The starting design was a 75-residue minibinder with three helices, set against a DUF4332 domain-containing protein from Aphanocapsa feldmannii. Structures and binding outcomes alike were model predictions, and nothing was measured at the bench.

Target sequence: MLPDVPRHLRQEARALEACGIDSWAALSRLDDGALARAVRLHGADLRRLRRLRGQALLMQGTGLAVHEAAALLYAGIADVKGLATSQPEQLHRHIGRLTRALGGRAIPCPSLATVQRWVVAARRCRG

Starting binder: NEEEEEEEEDDDGKYVSTAAALSELRAIRRSYLRDIERARAEGRSEKAFEDIEDEFFLKVDDAIDREMEKRERNQ

Folding the sequences together gives this model.
């Protein structure tokens, strides 16, 4: 099963495992046809599978942890290029607004230094 | 004042944290808290609390996806 998947996405994680996908690296390599097959055969939600694959792609490019990549997707950062072109102070403020709106349950609030590290990692990946 | 500068930079279309999106997320959180209080008052099982929390995260994910889709259409 995909490591560290949140409980609310366990159906999607089980569908991926049934298709032989048990790592974020393997998920990052699936095309749309493979995701559609998981939906047809195992009842997963296609939009949620696309979110997980986006998370996997971001993790592979940067080395981010699962929850870090999830926070970035919530902020609207969908790929390594989007992260690499971000201004760290601006991104940090946007994540903070989201964290406060949600009461800290969906996204922990990272420090500015942590967001800077994320942006630097993305820039090295593009370079 | 950096907070006022943040407002100016928020409109470049890159980030999800618009006033409308934040308002929807706050509404989702309020609904979650009401459901938790009801479940607590009714003495519901641990499973019921887990289901309420899972539904909260699913609604949050869905709201973010919709906002990202709108931004992609505007690009």
């Amino acid at each position: 099963m995909l490591p560290d998947v949140p409980r609310h996405l366990r159906q999607e994680a089980r569908a991926l495992e049934a298709c032989g996908i048990d790592s974020w690296a393997a998920l990052s390599r699936l095309d749309d046809g493979a995701l559609a097959r998981a939906v047809r055969l195992h009842g997963a939600d296609l939009r949620r599978l696309r979110r997980l694959r986006g998370q996997a792609l971001l993790m592979q490019g940067t080395g981010l942890a699962v929850h870090e990549a999830a926070a970035l997707l919530y902020a609207g950062i969908a790929d390594v290029k989007g992260l690499a072109t971000s201004q760290p102070e601006q991104l940090h403020r946007h994540i903070g607004r989201l964290t406060r709106a949600l009461g800290g349950r969906a996204i922990p609030c990272p420090s500015l230094a942590t967001v800077q590290r994320w942006v630097v990692a993305a820039r090295r990946c593009r370079g | 004042n950096e907070e006022e500068e943040e407002e100016e930079e928020d409109d470049d279309g890159k980030y999800v944290s618009t006033a409308a999106a934040l308002s929807e997320l706050r509404a989702i959180r309020r609904s979650y808290l009401r459901d938790i209080e009801r479940a607590r008052a009714e003495g519901r099982s641990e499973k019921a609390f887990e289901d309420i929390e899972d539904e909260f995260f699913l609604k949050v994910d869905d709201a973010i996806d919709r906002e990202m889709e709108k931004r992609e259409r505007n690009q």

The binder's first loop laid Tyr15 against target Ile77, Leu91 and His94. Helix 2 placed Leu22 and Leu25 on target Leu98 and Leu102, respectively. Helix 3 covered target His8, Tyr74 and Leu102, with its acidic side chains facing several arginines. This design was the first baseline.

The first mutant, Asp61→Glu with Arg66→Asp, was predicted to be advantageous. In helix 3, Glu61 kept the hydrogen bonds to target His8 and Tyr74 and added packing against His8, though a backbone hydrogen bond to target Arg51 was lost. Arg66 had made no stable contact, whereas Asp66 formed a salt bridge with target Arg47. Longer reach and better charge matching may both have helped. This mutant became the baseline.

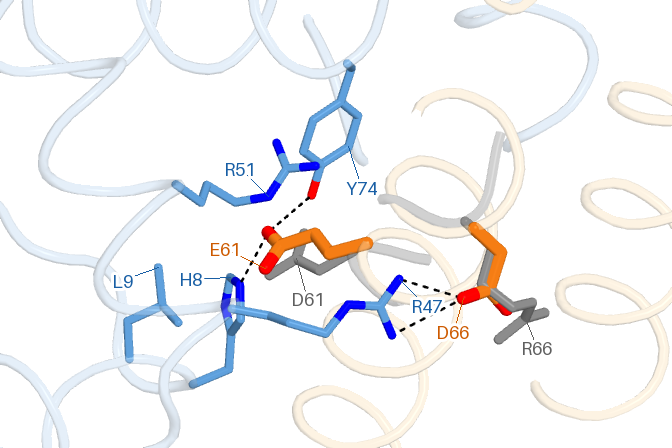
Asp61→Glu and Arg66→Asp near target His8, Arg47, Arg51 and Tyr74, with old side chains gray, new ones orange and target residues blue. Each close-up shows one of several predicted models, with close polar atoms joined by dashes; the discussion ignores those that don't recur across predictions.

Combining Lys14→Arg, Tyr15→Trp, Leu25→Trp and Phe57→Ile was expected to reduce affinity sharply. The original residues had contacted target Thr85, His94, Leu102 and His8, respectively, but the mutant could not be placed reliably. The bulky tryptophans may have crowded the interface, although no new contacts were available to check this.

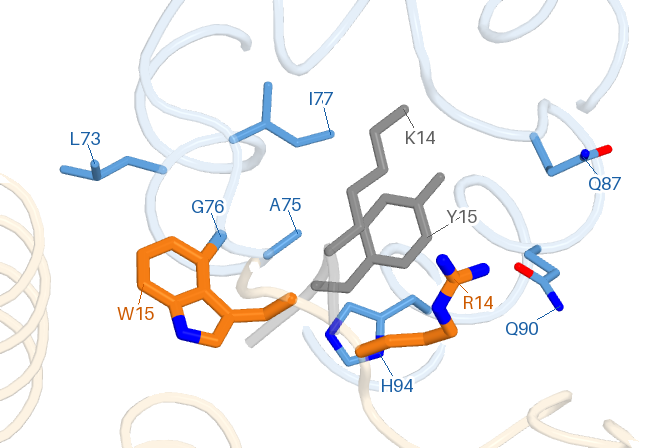
Tyr15→Trp and Lys14→Arg, shown with target Ile77, Gln90 and His94.

With Asp12→Met, Asp54→Met, Phe57→Glu and Glu61→Asp, computed binding went down. In the loop, Met12 reached target His94. In helix 3, Met54 gave up the salt bridge to target Arg7, while Glu57 formed one but left target Ala106. Asp61 kept its hydrogen bonds and paired with target Arg51. The new ion pairs apparently did not compensate for the losses, among them the aromatic ring at 57.

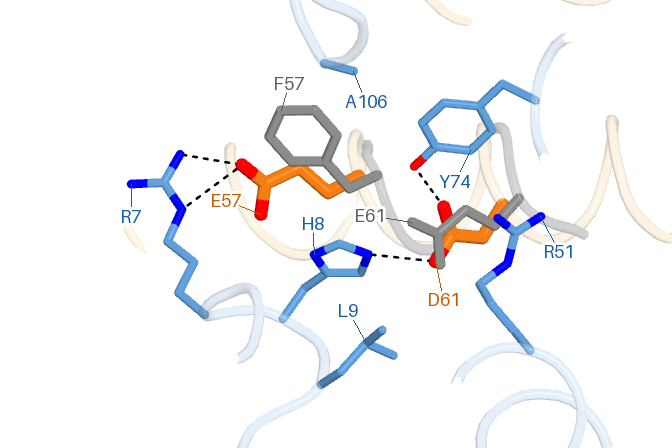
Glu61→Asp and Phe57→Glu near target Arg7, His8, Arg51, Tyr74 and Ala106.

The calculation strongly disfavored Glu3→Ile, Asp11→Ser, Asp12→Tyr and Glu61→Ala together. The first three positions, in helix 1 and the loop, had little or no target contact before or after. Ala61 still touched target Arg51 and Tyr74 but could not hydrogen-bond to His8 or Tyr74. That loss was the likeliest cause, though removing four negative charges beside an arginine-rich surface may also have mattered.

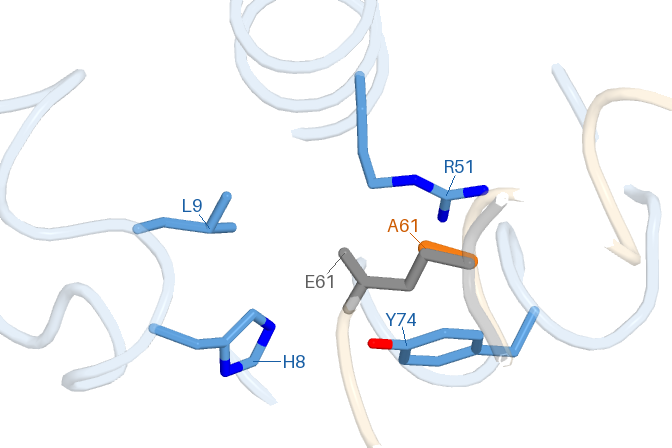
Glu61→Ala beside target His8, Arg51 and Tyr74.

Glu8→Arg with Asp10→Pro was predicted to be tolerated, and the baseline stayed. Both original residues, at the end of helix 1 and in the loop, had only grazed target Arg97, and neither replacement held a contact. These acids appeared dispensable.

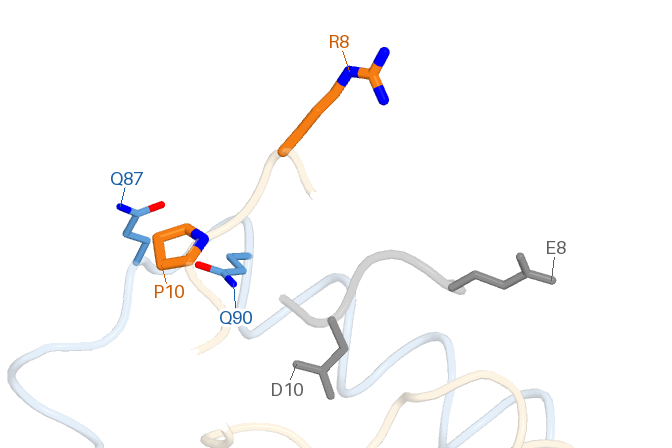
Asp10→Pro and Glu8→Arg near target Gln87 and Gln90, with the old binder overlaid on the new pose.

The mutant carrying Glu9→Asp, Phe56→Ile, Phe57→Leu and Ile64→Trp was far inferior by the score. Asp9 gained a salt bridge to target Arg97, and Leu57 kept the contacts with target His8 and Ala106. Ile56, however, lost the packing on target Leu102. Trp64 stayed on target Tyr74 and hydrogen-bonded to its backbone, while binder Met68 left target Gly76. Less bulk at 56 and more at 64 may have unseated helix 3.

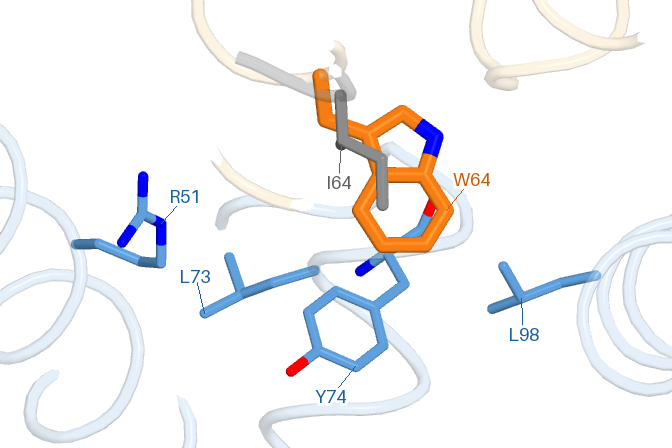
Ile64→Trp among target Arg51, Leu73, Tyr74 and Leu98.

Glu6→Asp with Glu7→Gln left computed binding essentially unchanged. Both helix 1 positions lost touch with target Arg97, which suggested that those contacts contributed little.

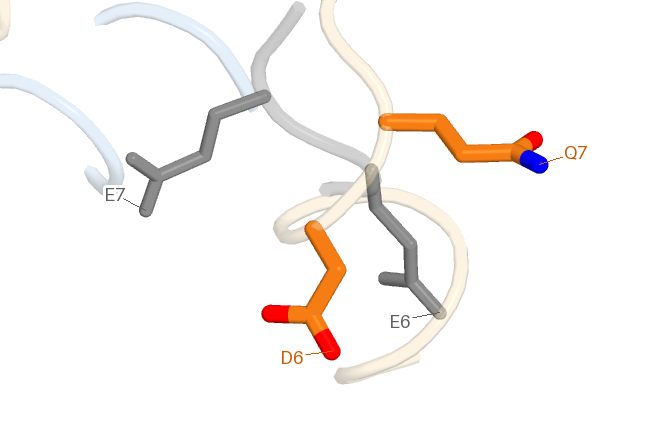
Glu7→Gln and Glu6→Asp, with the old binder overlaid on the new pose and no target residue close enough to draw.

Glu7→Asp and Lys14→Leu together were also neutral in the calculation. Asp7 left target Arg97, and Leu14 lost the loop's hydrogen bonds to target Gly82, Thr85 and Ser86. Binder Tyr32 and Phe57 gained contacts with target Arg105. Either these compensated, or the lysine's hydrogen bonds were worth little more than bonds to water.

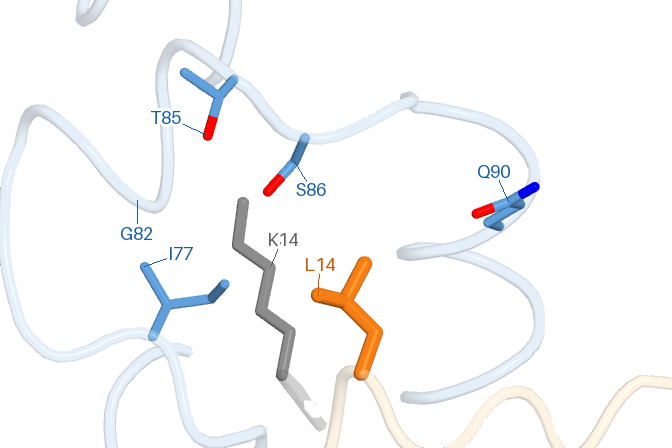
Lys14→Leu near target Ile77, Gly82, Thr85 and Ser86.

Pairing Glu8→Gln with Leu22→Val was expected to have little effect on affinity. Position 8 remained peripheral. In helix 2, Leu22 had rested on target Arg97 and Leu98, whereas the shorter valine only brushed Arg97 and Ala101. Binder Tyr32 and Phe57 again picked up target Arg105, perhaps offsetting the loss.

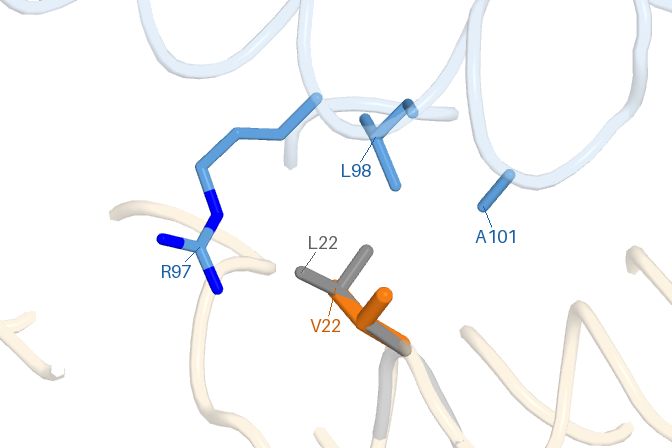
Leu22→Val beside target Arg97, Leu98 and Ala101.

For Glu7→Thr with Glu69→Asp, the score was about level with the baseline. Thr7 kept only a faint contact with target Arg97. Late in helix 3, Asp69 preserved the salt bridge to target Arg47, so either acid seemed able to reach it.

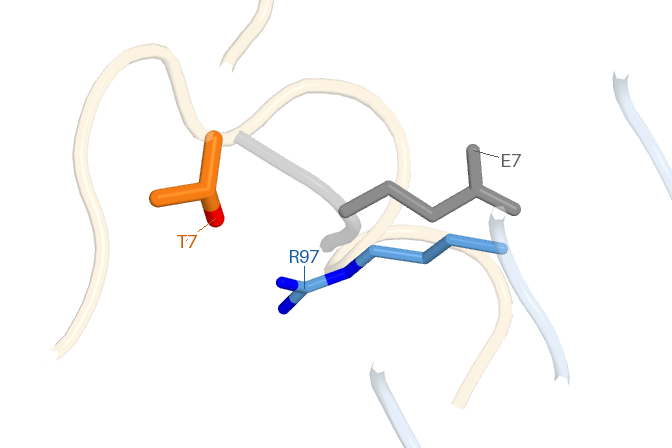
Glu7→Thr near target Arg97, with the old binder overlaid on the new pose.

Val16→Ser with Ile64→Trp was predicted to be damaging. Val16 had lain against target Ala75 and shared a backbone hydrogen bond with it, and serine did neither. Its loop neighbors loosened too, Tyr15 leaving target Ile77 and Ser17 leaving target His94. Trp64 still contacted target Tyr74. Tryptophan there had now appeared in two inferior mutants, though never alone, so crowding remained only a suspicion.

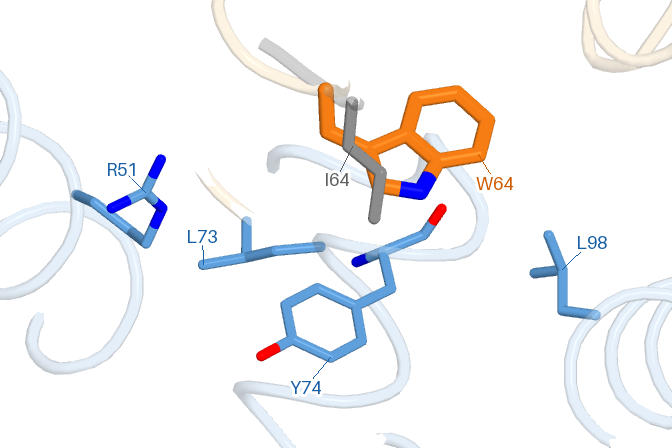
Ile64→Trp with target Arg51, Leu73, Tyr74 and Leu98 around it.

The calculation was indifferent to Asp12→Asn with Arg29→Val. Position 12 lost only a marginal contact with target Gln90. In helix 2, Val29 gave up target Gly103 but stayed on Leu102, suggesting that a nonpolar surface sufficed there. Binder Phe56 shifted from target Leu102 to Arg105.

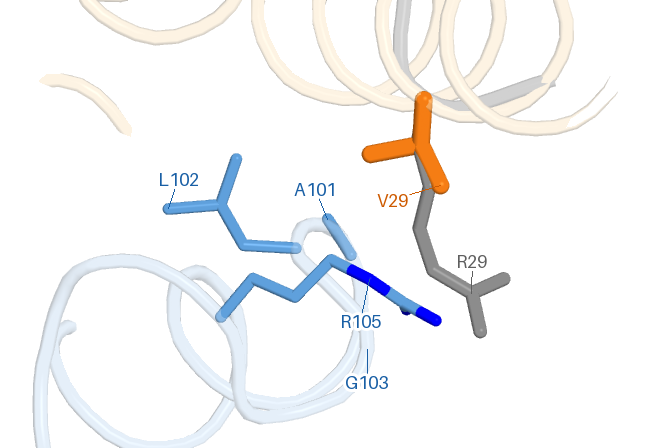
Arg29→Val near target Ala101, Leu102, Gly103 and Arg105.

Computed binding went down steeply with Glu7→Ile, Phe57→Glu, Leu58→Pro and Glu61→Ile. Ile7 lost target Arg97, Glu57 lost target Ala106, and Pro58 lost target Arg48. Ile61 retained the packing but not the hydrogen bonds to target His8 and Tyr74, echoing the alanine mutant. Proline, which lacks a backbone NH, may also have distorted helix 3, where Glu50 and Glu53 both released target Arg7.

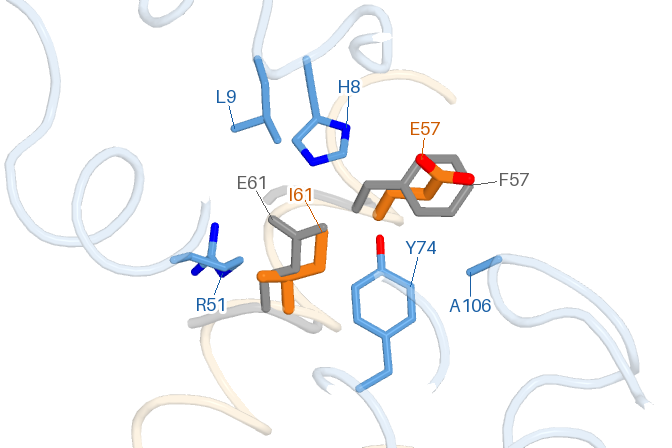
Glu61→Ile and Phe57→Glu near target His8, Arg51, Tyr74 and Ala106.

A mutant with Glu6→Asp, Glu8→Arg, Ala21→Val and Phe57→His was expected to enhance affinity. His57 kept the phenylalanine's contacts with target His8 and Ala106 and added a hydrogen bond to target Tyr74, which an imidazole ring can make and a phenyl ring cannot. Asp6 traded a backbone hydrogen bond to target Arg97 for packing there and a salt bridge to Arg100. Arg8 and Val21 made no stable contact, and binder Val16 lost its backbone bond to target Ala75. The mutations at 6 and 8 had each appeared in neutral mutants, making His57 a plausible but unproven source of the gain. All four were carried into the new baseline.

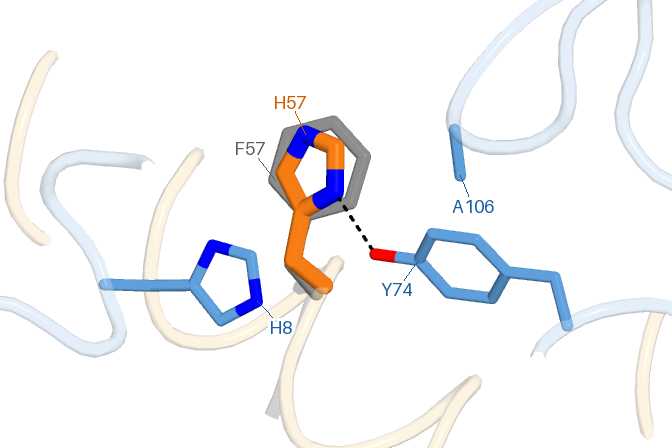
Phe57→His beside target His8, Tyr74 and Ala106.

Glu24→Arg with Lys59→Arg was predicted to be tolerated, without improving on the baseline. These positions, in helices 2 and 3, made no lasting target contact before or after.

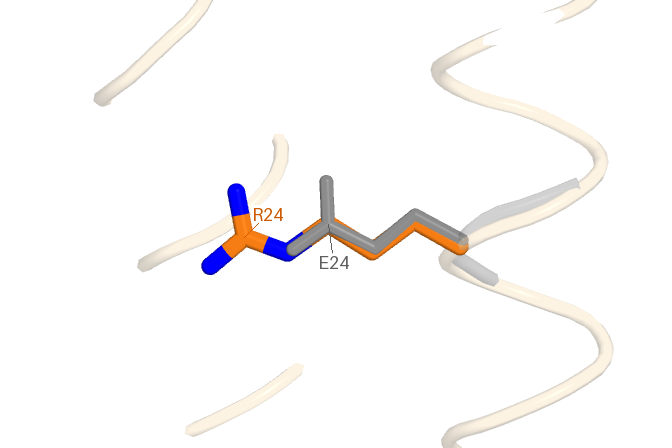
Glu24→Arg, with no target residue near enough to be shown.

Asp6→Leu with Arg26→Trp was inferior by the score. Leu6 lost the contact with target Arg97 and the salt bridge to Arg100, while Trp26 in helix 2 sat on target Ala101 as arginine had. Binder His57 also lost its hydrogen bond to target Tyr74. Position 6 had earlier lost contact without penalty, so the broken salt bridge may not have been the whole explanation.

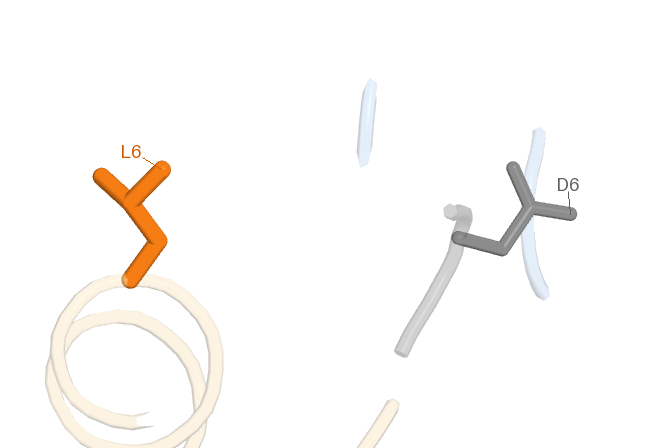
Asp6→Leu, with the old binder overlaid on the new pose and no target residue within drawing range.

Together, Tyr15→Leu, Val16→Phe, Asp54→Thr and Phe56→Val were heavily disfavored by the calculation. Leu15 kept only target His94, losing the packing on Ile77, Gln90 and Leu91 and the hydrogen bond to Ser86. Phe16 spread over target Ala75, Gly76, His94 and Leu98, but binder Ser17 left His94. Thr54 lost the salt bridge to target Arg7, and Val56 no longer reached target Leu102, Arg105 or Ala106. The added ring at 16 apparently could not make up for these losses.

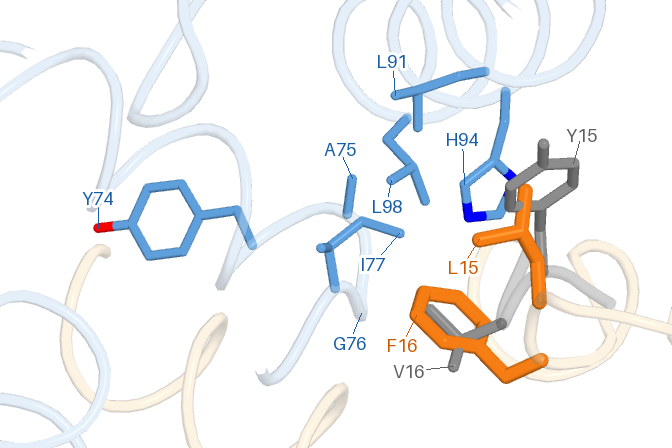
Tyr15→Leu and Val16→Phe near target Ala75, Ile77, Leu91, His94 and Leu98.

The best design overall carried Glu6→Asp, Glu8→Arg, Ala21→Val, Phe57→His, Asp61→Glu and Arg66→Asp. It was far superior to the start by the score, and its interface was predicted with confidence.

Final binder: NEEEEDEREDDDGKYVSTAAVLSELRAIRRSYLRDIERARAEGRSEKAFEDIEDEFHLKVEDAIDDEMEKRERNQ

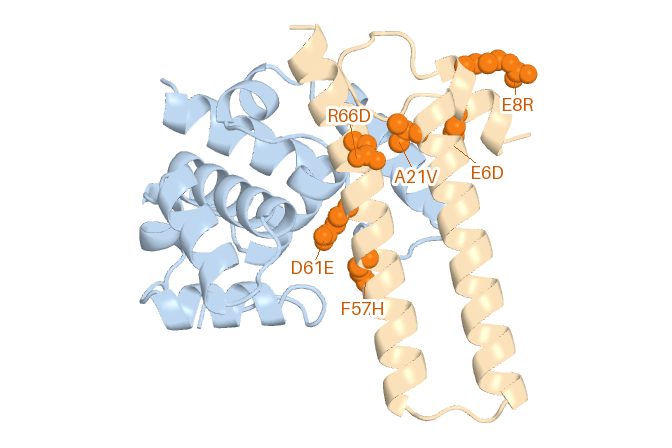
The final complex, with the target pale blue, the binder pale orange and side chains that differ from the start as orange spheres.

For this target, the predictions favored a binder whose helix 3 combined packing with hydrogen bonding at target His8 and Tyr74, through an acid at 61, preferably glutamate, and a ring at 57, preferably histidine. They favored aromatic side chains at 15, against target Ile77, Leu91 and His94, and at 56, against target Leu102, with medium-sized nonpolar residues at 16, 25 and 64. Acids at 54 and along 62, 65, 66 and 69 complemented target Arg7, Arg47 and Arg51. Binder positions 7, 8, 10, 14, 22, 24, 29 and 59 accepted some variation. The changes to avoid, each seen only in combination with others, were nonpolar residues at 61, smaller side chains at 15 or 56, glutamate at 57, loss of the acid at 54, proline within helix 3, and tryptophan at 15, 25, 26 or 64.